Interviewer: The target is a bacterial DUF7718 domain-containing protein: MRLQYETFVQDKWCAVVRYDNSHGYPHRDVLHPNGEEDKFPLRFADLNTFVLYAEQDMKDRWQWYKDRFLKEIKTP

The starting nanobody, numbered sequentially, is: QVQLVETGGGLVQAGGSLRLSCAASGNTSGIYTMGWYRQAPGKQRELVAAIFDNGVLDYADSVQGRFTISRDNAKNAVYLQMNSLTPEDTAVYFCNAQSFDFERRGYIDDYWGQGTQVTVSS

Predicted complex (target, then binder):
Amino acid sequence: MRLQYETFVQDKWCAVVRYDNSHGYPHRDVLHPNGEEDKFPLRFADLNTFVLYAEQDMKDRWQWYKDRFLKEIKTP
Amino acid sequence: QVQLVETGGGLVQAGGSLRLSCAASGNTSGIYTMGWYRQAPGKQRELVAAIFDNGVLDYADSVQGRFTISRDNAKNAVYLQMNSLTPEDTAVYFCNAQSFDFERRGYIDDYWGQGTQVTVSS
């Protein structure tokens, strides 16, 4: 599973936050305008619950992730 | 730092119930999940149930339908109601909280309670 939120800024689509289990474990990646990533391993007993959590988190928090990303552009 | 204080373990006959409690104190603002793990002798610690900051609930298959995790936000506390207990549930139960580490980017801090013994007799 991979769920990624992108925002359009400076004439391009930029990844802002990602939920992914491609390395054999669930994780949240926080992406920054400077190209750095913060990876947060997450633990779930049921991978279906990870999917539900990721979808709900995006629904609830996408504006917060967007605002954080844009603030980092304005205050390098 | 987060401190976890847990209560509620004990001895119970098969078919019985117990309720575990865990309260978090300290700098709780970064906590995104709280939950319960357990470890039986000779086995690895396993996740039993967790509740996330957005209310999503996660349960191990072995406890689904028998255990219920819940949260009291005013007290920063989580509870595990354990019903229909069997000897296979015998283990030390640990409260866990995971929190973002704002000083070490990319790191998650784990906080653990002292553990409480749950013993289910046949």
């Amino acid at each position: 599973m991979r769920l990624q939120y992108e925002t359009f800024v400076q004439d391009k689509w930029c990844a802002v936050v990602r939920y992914d289990n491609s390395h054999g474990y669930p994780h949240r990646d926080v992406l920054h305008p400077n190209g750095e990533e913060d990876k947060f391993p997450l633990r779930f007993a049921d991978l279906n619950t990870f999917v539900l959590y990721a979808e709900q988190d995006m629904k609830d928090r996408w504006q917060w992730y967007k605002d954080r990303f844009l603030k980092e552009i304005k205050t390098p | 730092q987060v401190q976890l204080v847990e209560t509620g373990g004990g001895l119970v006959q098969a078919g019985g119930s117990l309720r575990l409690s865990c309260a978090a104190s300290g700098n709780t603002s970064g906590i995104y999940t709280m939950g319960w793990y357990r470890q039986a002798p000779g086995k690895q610690r396993e996740l039993v149930a967790a509740i996330f900051d957005n209310g999503v609930l996660d349960y191990a298959d072995s406890v689904q339908g028998r255990f219920t995790i819940s949260r009291d936000n005013a007290k920063n506390a989580v509870y595990l109601q354990m019903n229909s207990l069997t000897p296979e549930d015998t283990a030390v139960y640990f409260c866990n909280a995971q929190s973002f580490d704002f000083e070490r980017r990319g790191y998650i801090d784990d906080y653990w309670g002292q553990g409480t013994q749950v013993t289910v007799s046949s």

Designer: Every structure and binding outcome here is computed, not measured.

Interviewer: The binder's F52, in CDR2, rests against target F44 and Y53. How would F52H fare against the starting design?

Designer: Likely worse, so F52 stays. Histidine keeps both neighbors, but its smaller, more polar ring probably suits this aromatic patch less well.

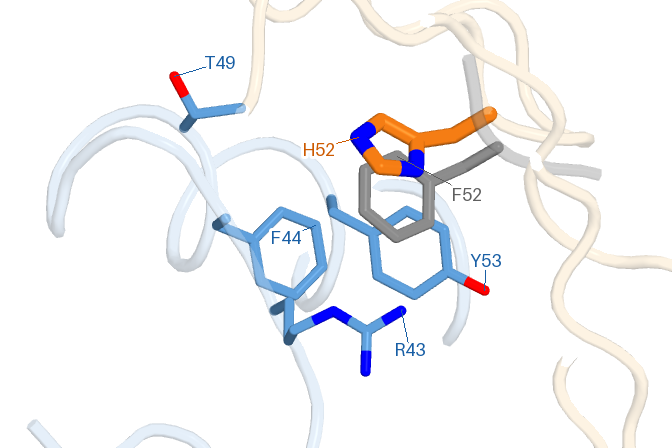
F52H by target F44 and Y53, with the old side chain gray, the new orange and target residues blue. Throughout, dashed lines are the polar contacts of just the one model drawn; some don't hold up in repeat predictions, and the text doesn't count them.

Interviewer: In CDR3, R105 forms salt bridges with target E36 and D38 and hydrogen-bonds to target H32. Does R105H gain or lose affinity?

Designer: It gains predicted affinity and becomes the working design. Histidine lies against target H32, R68 and E72, while binder F102 picks up target W64. That new packing may outweigh the lost salt bridges.

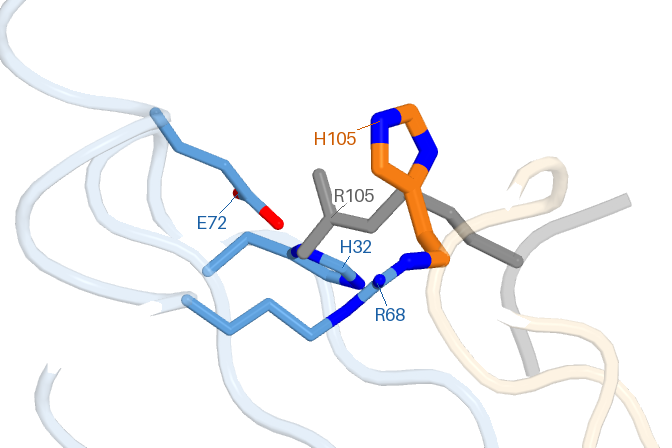
R105H with target H32, R68 and E72, the old binder laid onto the new pose.

Interviewer: Also in CDR3, F100 touches target R28, and Y107 target F40. Should I expect F100I/Y107K to change binding?

Designer: Predicted binding stays about the same, and neither is kept. Isoleucine still meets R28, while lysine only grazes F40. The separate effects are unknown.

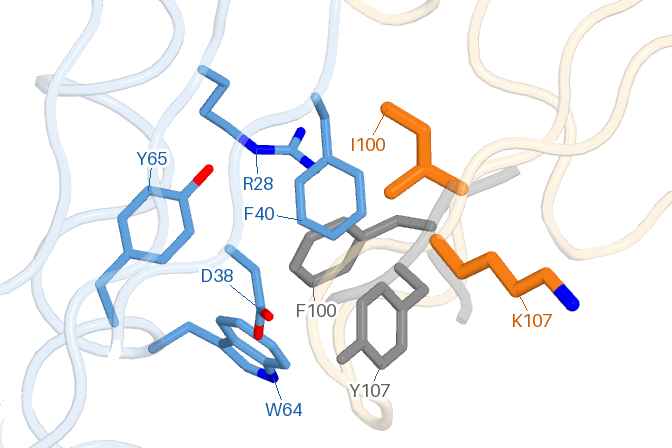
F100I/Y107K near target R28 and F40.

Interviewer: CDR1's Y32 brushes target L42 and Y53. CDR2's D58 sits against target F44, hydrogen-bonding to T49 and the backbone of A45 and D46. Would Y32L/D58Q loosen the hold?

Designer: Yes, greatly, in the prediction, so both are dropped. No reliable pose emerges, leaving no new contacts to interpret and no way to divide the blame.

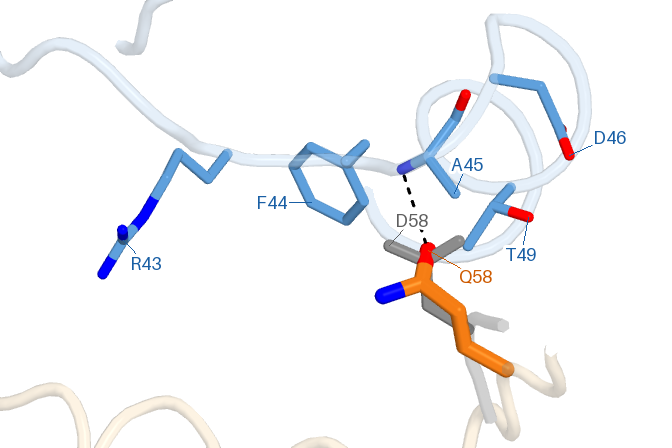
D58Q near target A45, D46 and T49.

Interviewer: How would F100E fare, replacing the ring against target R28?

Designer: Likely worse than the working design, which stands. Glutamate forms salt bridges with target R28 and R61 but approaches the target's negative D57. Binder D53 loses its own bridge to R61, and binder Y37 its hydrogen bond to target R43. Those costs may exceed the gain here.

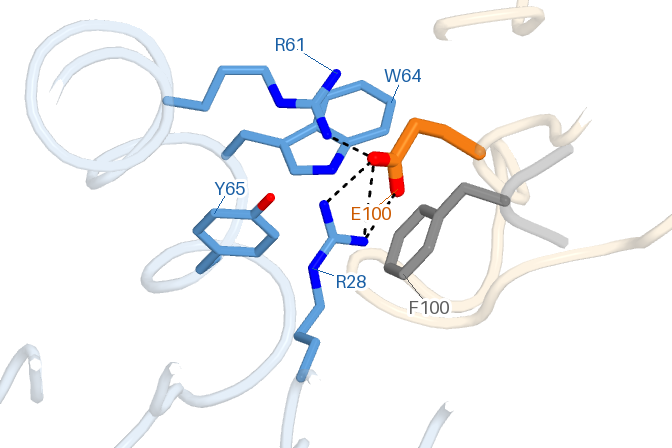
F100E near target R28 and R61.

Interviewer: D58 has those hydrogen bonds around target A45, and H105 touches target H32, R68 and E72. Does D58N/H105L gain or lose affinity?

Designer: It loses predicted affinity and is set aside. Asparagine keeps only the hydrogen bond to A45, and leucine touches only R68. Either loss could matter.

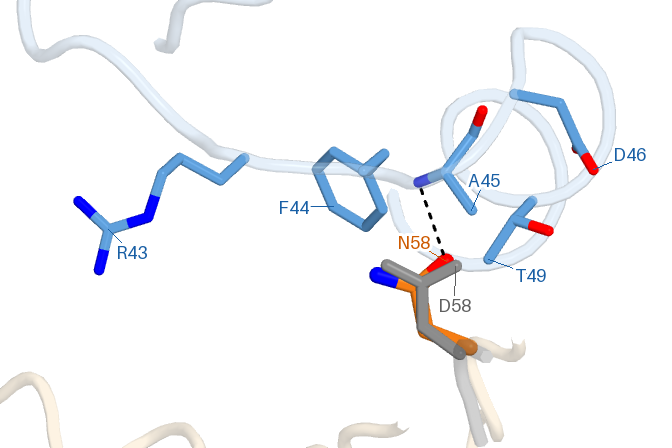
D58N beside target F44, A45, D46 and T49.

Interviewer: F52 contacts target F44 and Y53. In CDR3, F102 leans on target W64, and its backbone hydrogen-bonds to R68. Would F52Y/F102M leave binding intact?

Designer: No, predicted binding is far worse, so neither stays. Tyrosine keeps the packing and adds a hydrogen bond to target R43's backbone, but methionine finds no stable contact. Losing the ring against W64 is a plausible cause, though the mutations aren't separated.

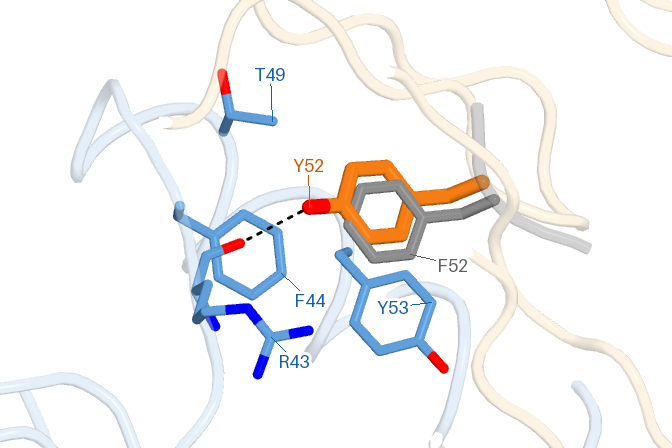
F52Y with target R43, F44 and Y53.

Interviewer: Would Y32F/F100E loosen the hold, given Y32's light touch on target L42 and Y53, and F100's contact with target R28?

Designer: No, the modelled hold tightens, making this the working design. F32 settles against L42, E100 bridges R28 and R61, and binder Q98 gains hydrogen bonds to the backbone of target P41 and R43. Since F100E alone fared worse, Y32F makes the difference in this pairing. Shedding the hydroxyl may let the ring sit better against hydrophobic L42.

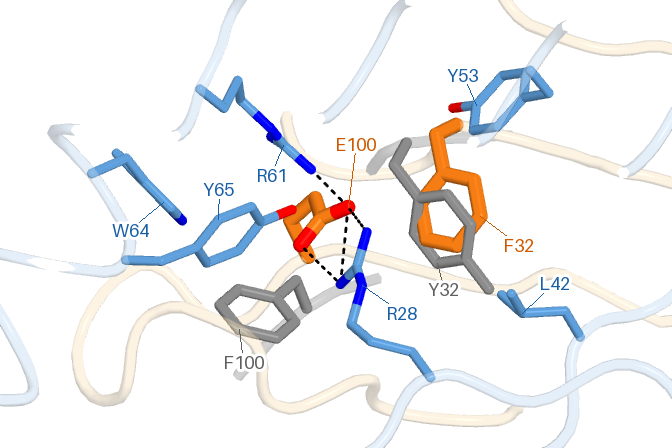
Y32F/F100E with target R28, L42, Y53 and R61.

Interviewer: H105 now lies against target W64 and R68, hydrogen-bonding to W64's backbone. How would H105I fare?

Designer: Likely worse, so histidine stays. Isoleucine touches target W64, Y65 and R68 but makes no hydrogen bonds, suggesting that hydrophobic contact alone falls short here.

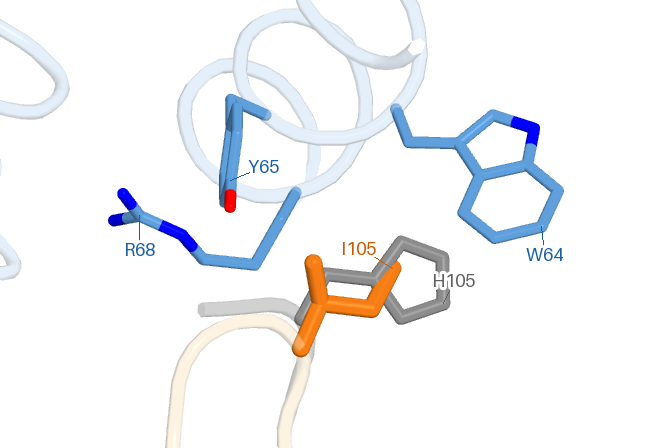
H105I with target W64, Y65 and R68.

Interviewer: F32 rests on target L42. Does F32L gain or lose affinity?

Designer: It loses a great deal of predicted affinity, and F32 remains. Leucine hardly reaches target L42 or Y53, while binder Q98 loses target R43 and binder F102 loses W64. The ring probably helps seat CDR3 as well.

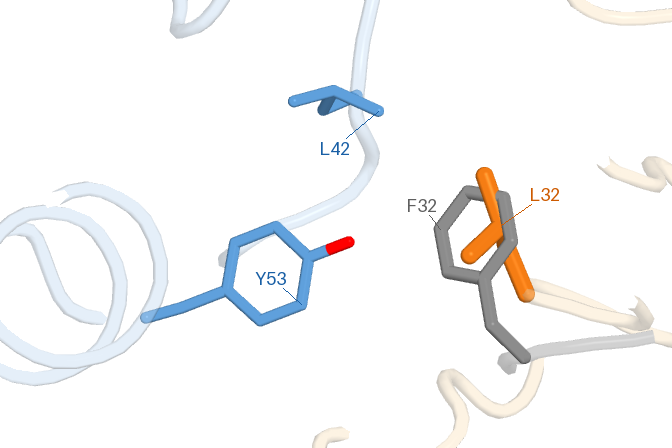
F32L near target L42 and Y53.

Interviewer: Y107 now covers target V30 and F40 and hydrogen-bonds to H32 and D38. D110, also in CDR3, forms a salt bridge with target R43. Should I expect Y107N/D110L to change binding?

Designer: Yes, much for the worse in the model, so both are discarded. The pose shifts, asparagine keeps only F40, and leucine touches R43 without pairing with its charge. Both losses could contribute.

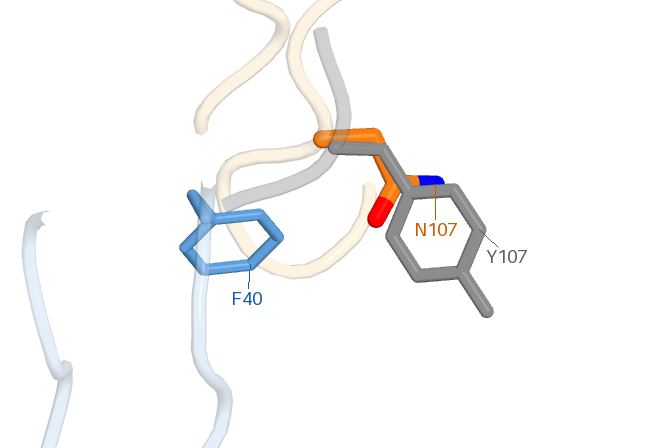
Y107N by target F40, the old binder laid onto the new pose.

Interviewer: Would D110G alone, removing that partner of target R43, loosen the hold?

Designer: Yes, the computed hold is far weaker, so D110 stays. Glycine makes no lasting contact, binder Q98 loses R43, and binder I108 loses target L42. The salt bridge seems to anchor this stretch, though glycine's flexibility may also hurt.

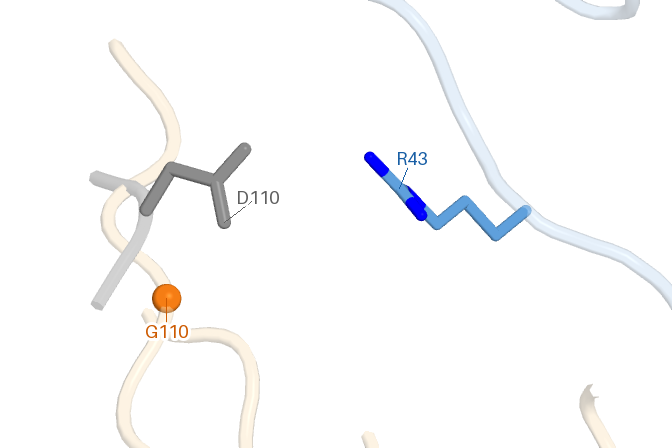
D110G near target R43.

Interviewer: In CDR2, the binder's D53 now barely reaches the target's Y53. How would D53W fare?

Designer: Likely better, and it becomes the working design. Tryptophan spreads across target F44, T49, L52 and Y53 and hydrogen-bonds to Q56. Binder F32 and F52 gain packing too, though binder D58 and Q98 each lose a hydrogen bond. A large ring apparently covers a mostly hydrophobic surface that aspartate left unused.

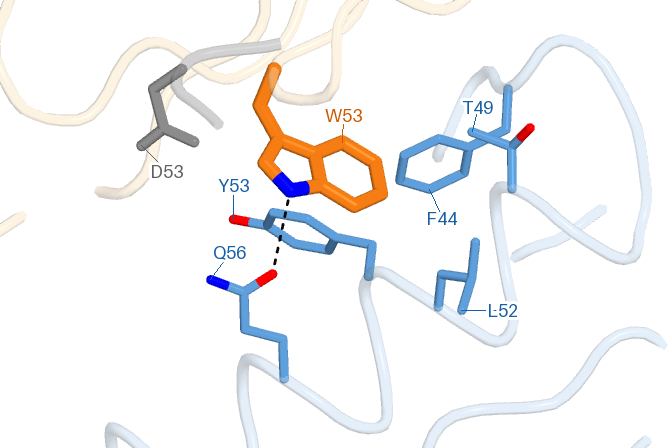
D53W with target F44, T49, L52, Y53 and Q56.

Interviewer: The backbone of G106, in CDR3, hydrogen-bonds to target R28. Does G106N gain or lose affinity?

Designer: It loses predicted affinity, so glycine remains. Asparagine keeps that bond and adds contact with target V30 and Y65, but binder F102 comes off target W64. A side chain here may displace the loop.

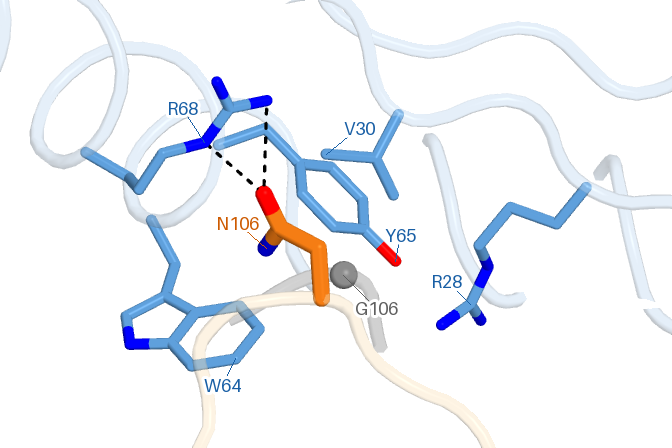
G106N with target R28, V30, W64 and Y65.

Interviewer: H105 touches and hydrogen-bonds to target W64. Y107 covers target V30 and F40 and hydrogen-bonds to D38. Would H105G/Y107K leave binding intact?

Designer: No, predicted binding is much worse, and neither is kept. Glycine only skims the target, and lysine retains just F40. Y107K was tolerated alongside F100I, but tyrosine made fewer contacts then, so either mutation could be responsible here.

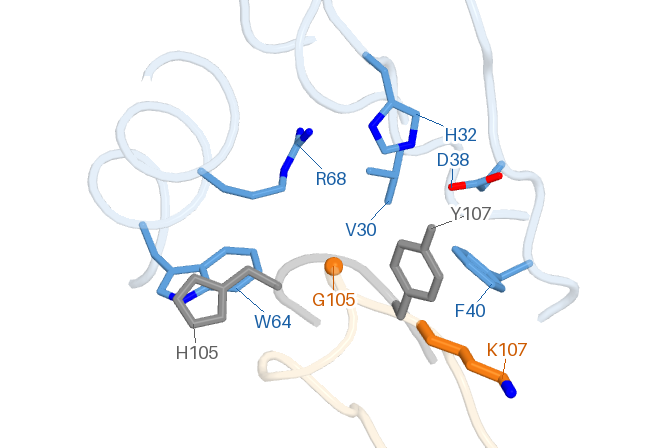
H105G/Y107K near target V30, D38, F40 and W64.

Interviewer: F52 now rests on target F44, A45 and T49, and Y107 still meets target V30, D38 and F40. Would F52L/Y107L loosen the hold?

Designer: Yes, sharply, in the model, so both rings stay. L52 on the binder keeps only F44, and L107 only F40. Leucine probably lacks the rings' reach, though their shares of the loss are unknown.

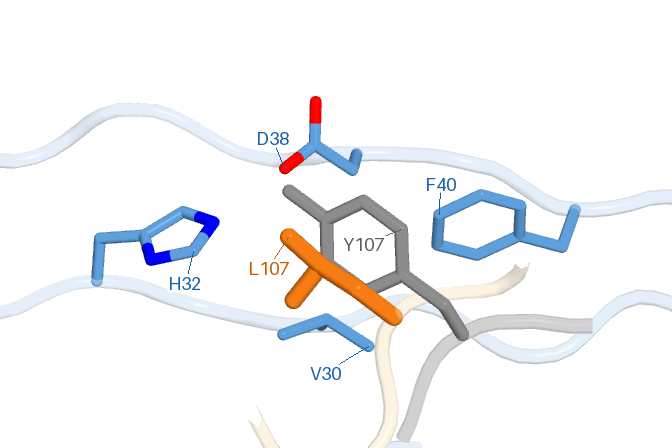
Y107L near target V30, H32, D38 and F40.

Interviewer: Which design comes out best overall?

Designer: Y32F/D53W/F100E/R105H, predicted to bind far better than the start, with a confidently modelled interface: QVQLVETGGGLVQAGGSLRLSCAASGNTSGIFTMGWYRQAPGKQRELVAAIFWNGVLDYADSVQGRFTISRDNAKNAVYLQMNSLTPEDTAVYFCNAQSEDFERHGYIDDYWGQGTQVTVSS

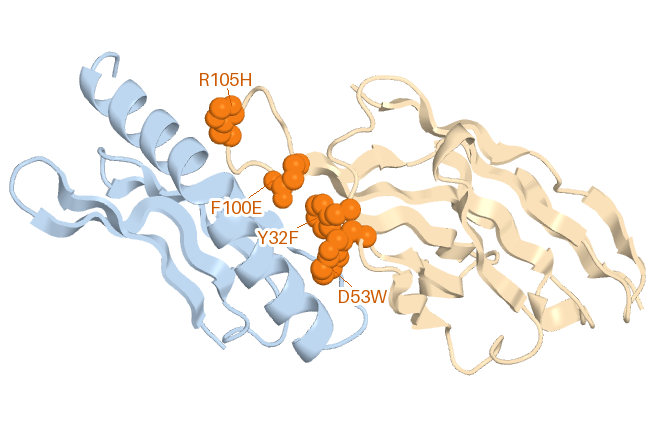
The final complex, with the target pale blue, the binder pale orange and the mutated side chains as orange spheres.

Interviewer: What does this target want from a binder?

Designer: The predictions favor aromatic rings at binder positions 32, 52 and 53, covering the target's L42, F44, T49 and Y53. They favor aspartate at 110 to pair with target R43, which binder Y37, N96 and Q98 also engage. Glutamate at 100 meets target R28 and R61, but is favored only in company with F32.

Near target W64, they favor histidine at 105, which both packs and hydrogen-bonds, and glycine at 106. Binder F102, Y107 and D58 also look worth keeping, though each was changed only in pairs.

They disfavor shrinking the rings, histidine at 52, a purely aliphatic side chain at 105 and losing the acid at 110. A mutation that adds contacts can still lower predicted affinity when its neighbors lose theirs.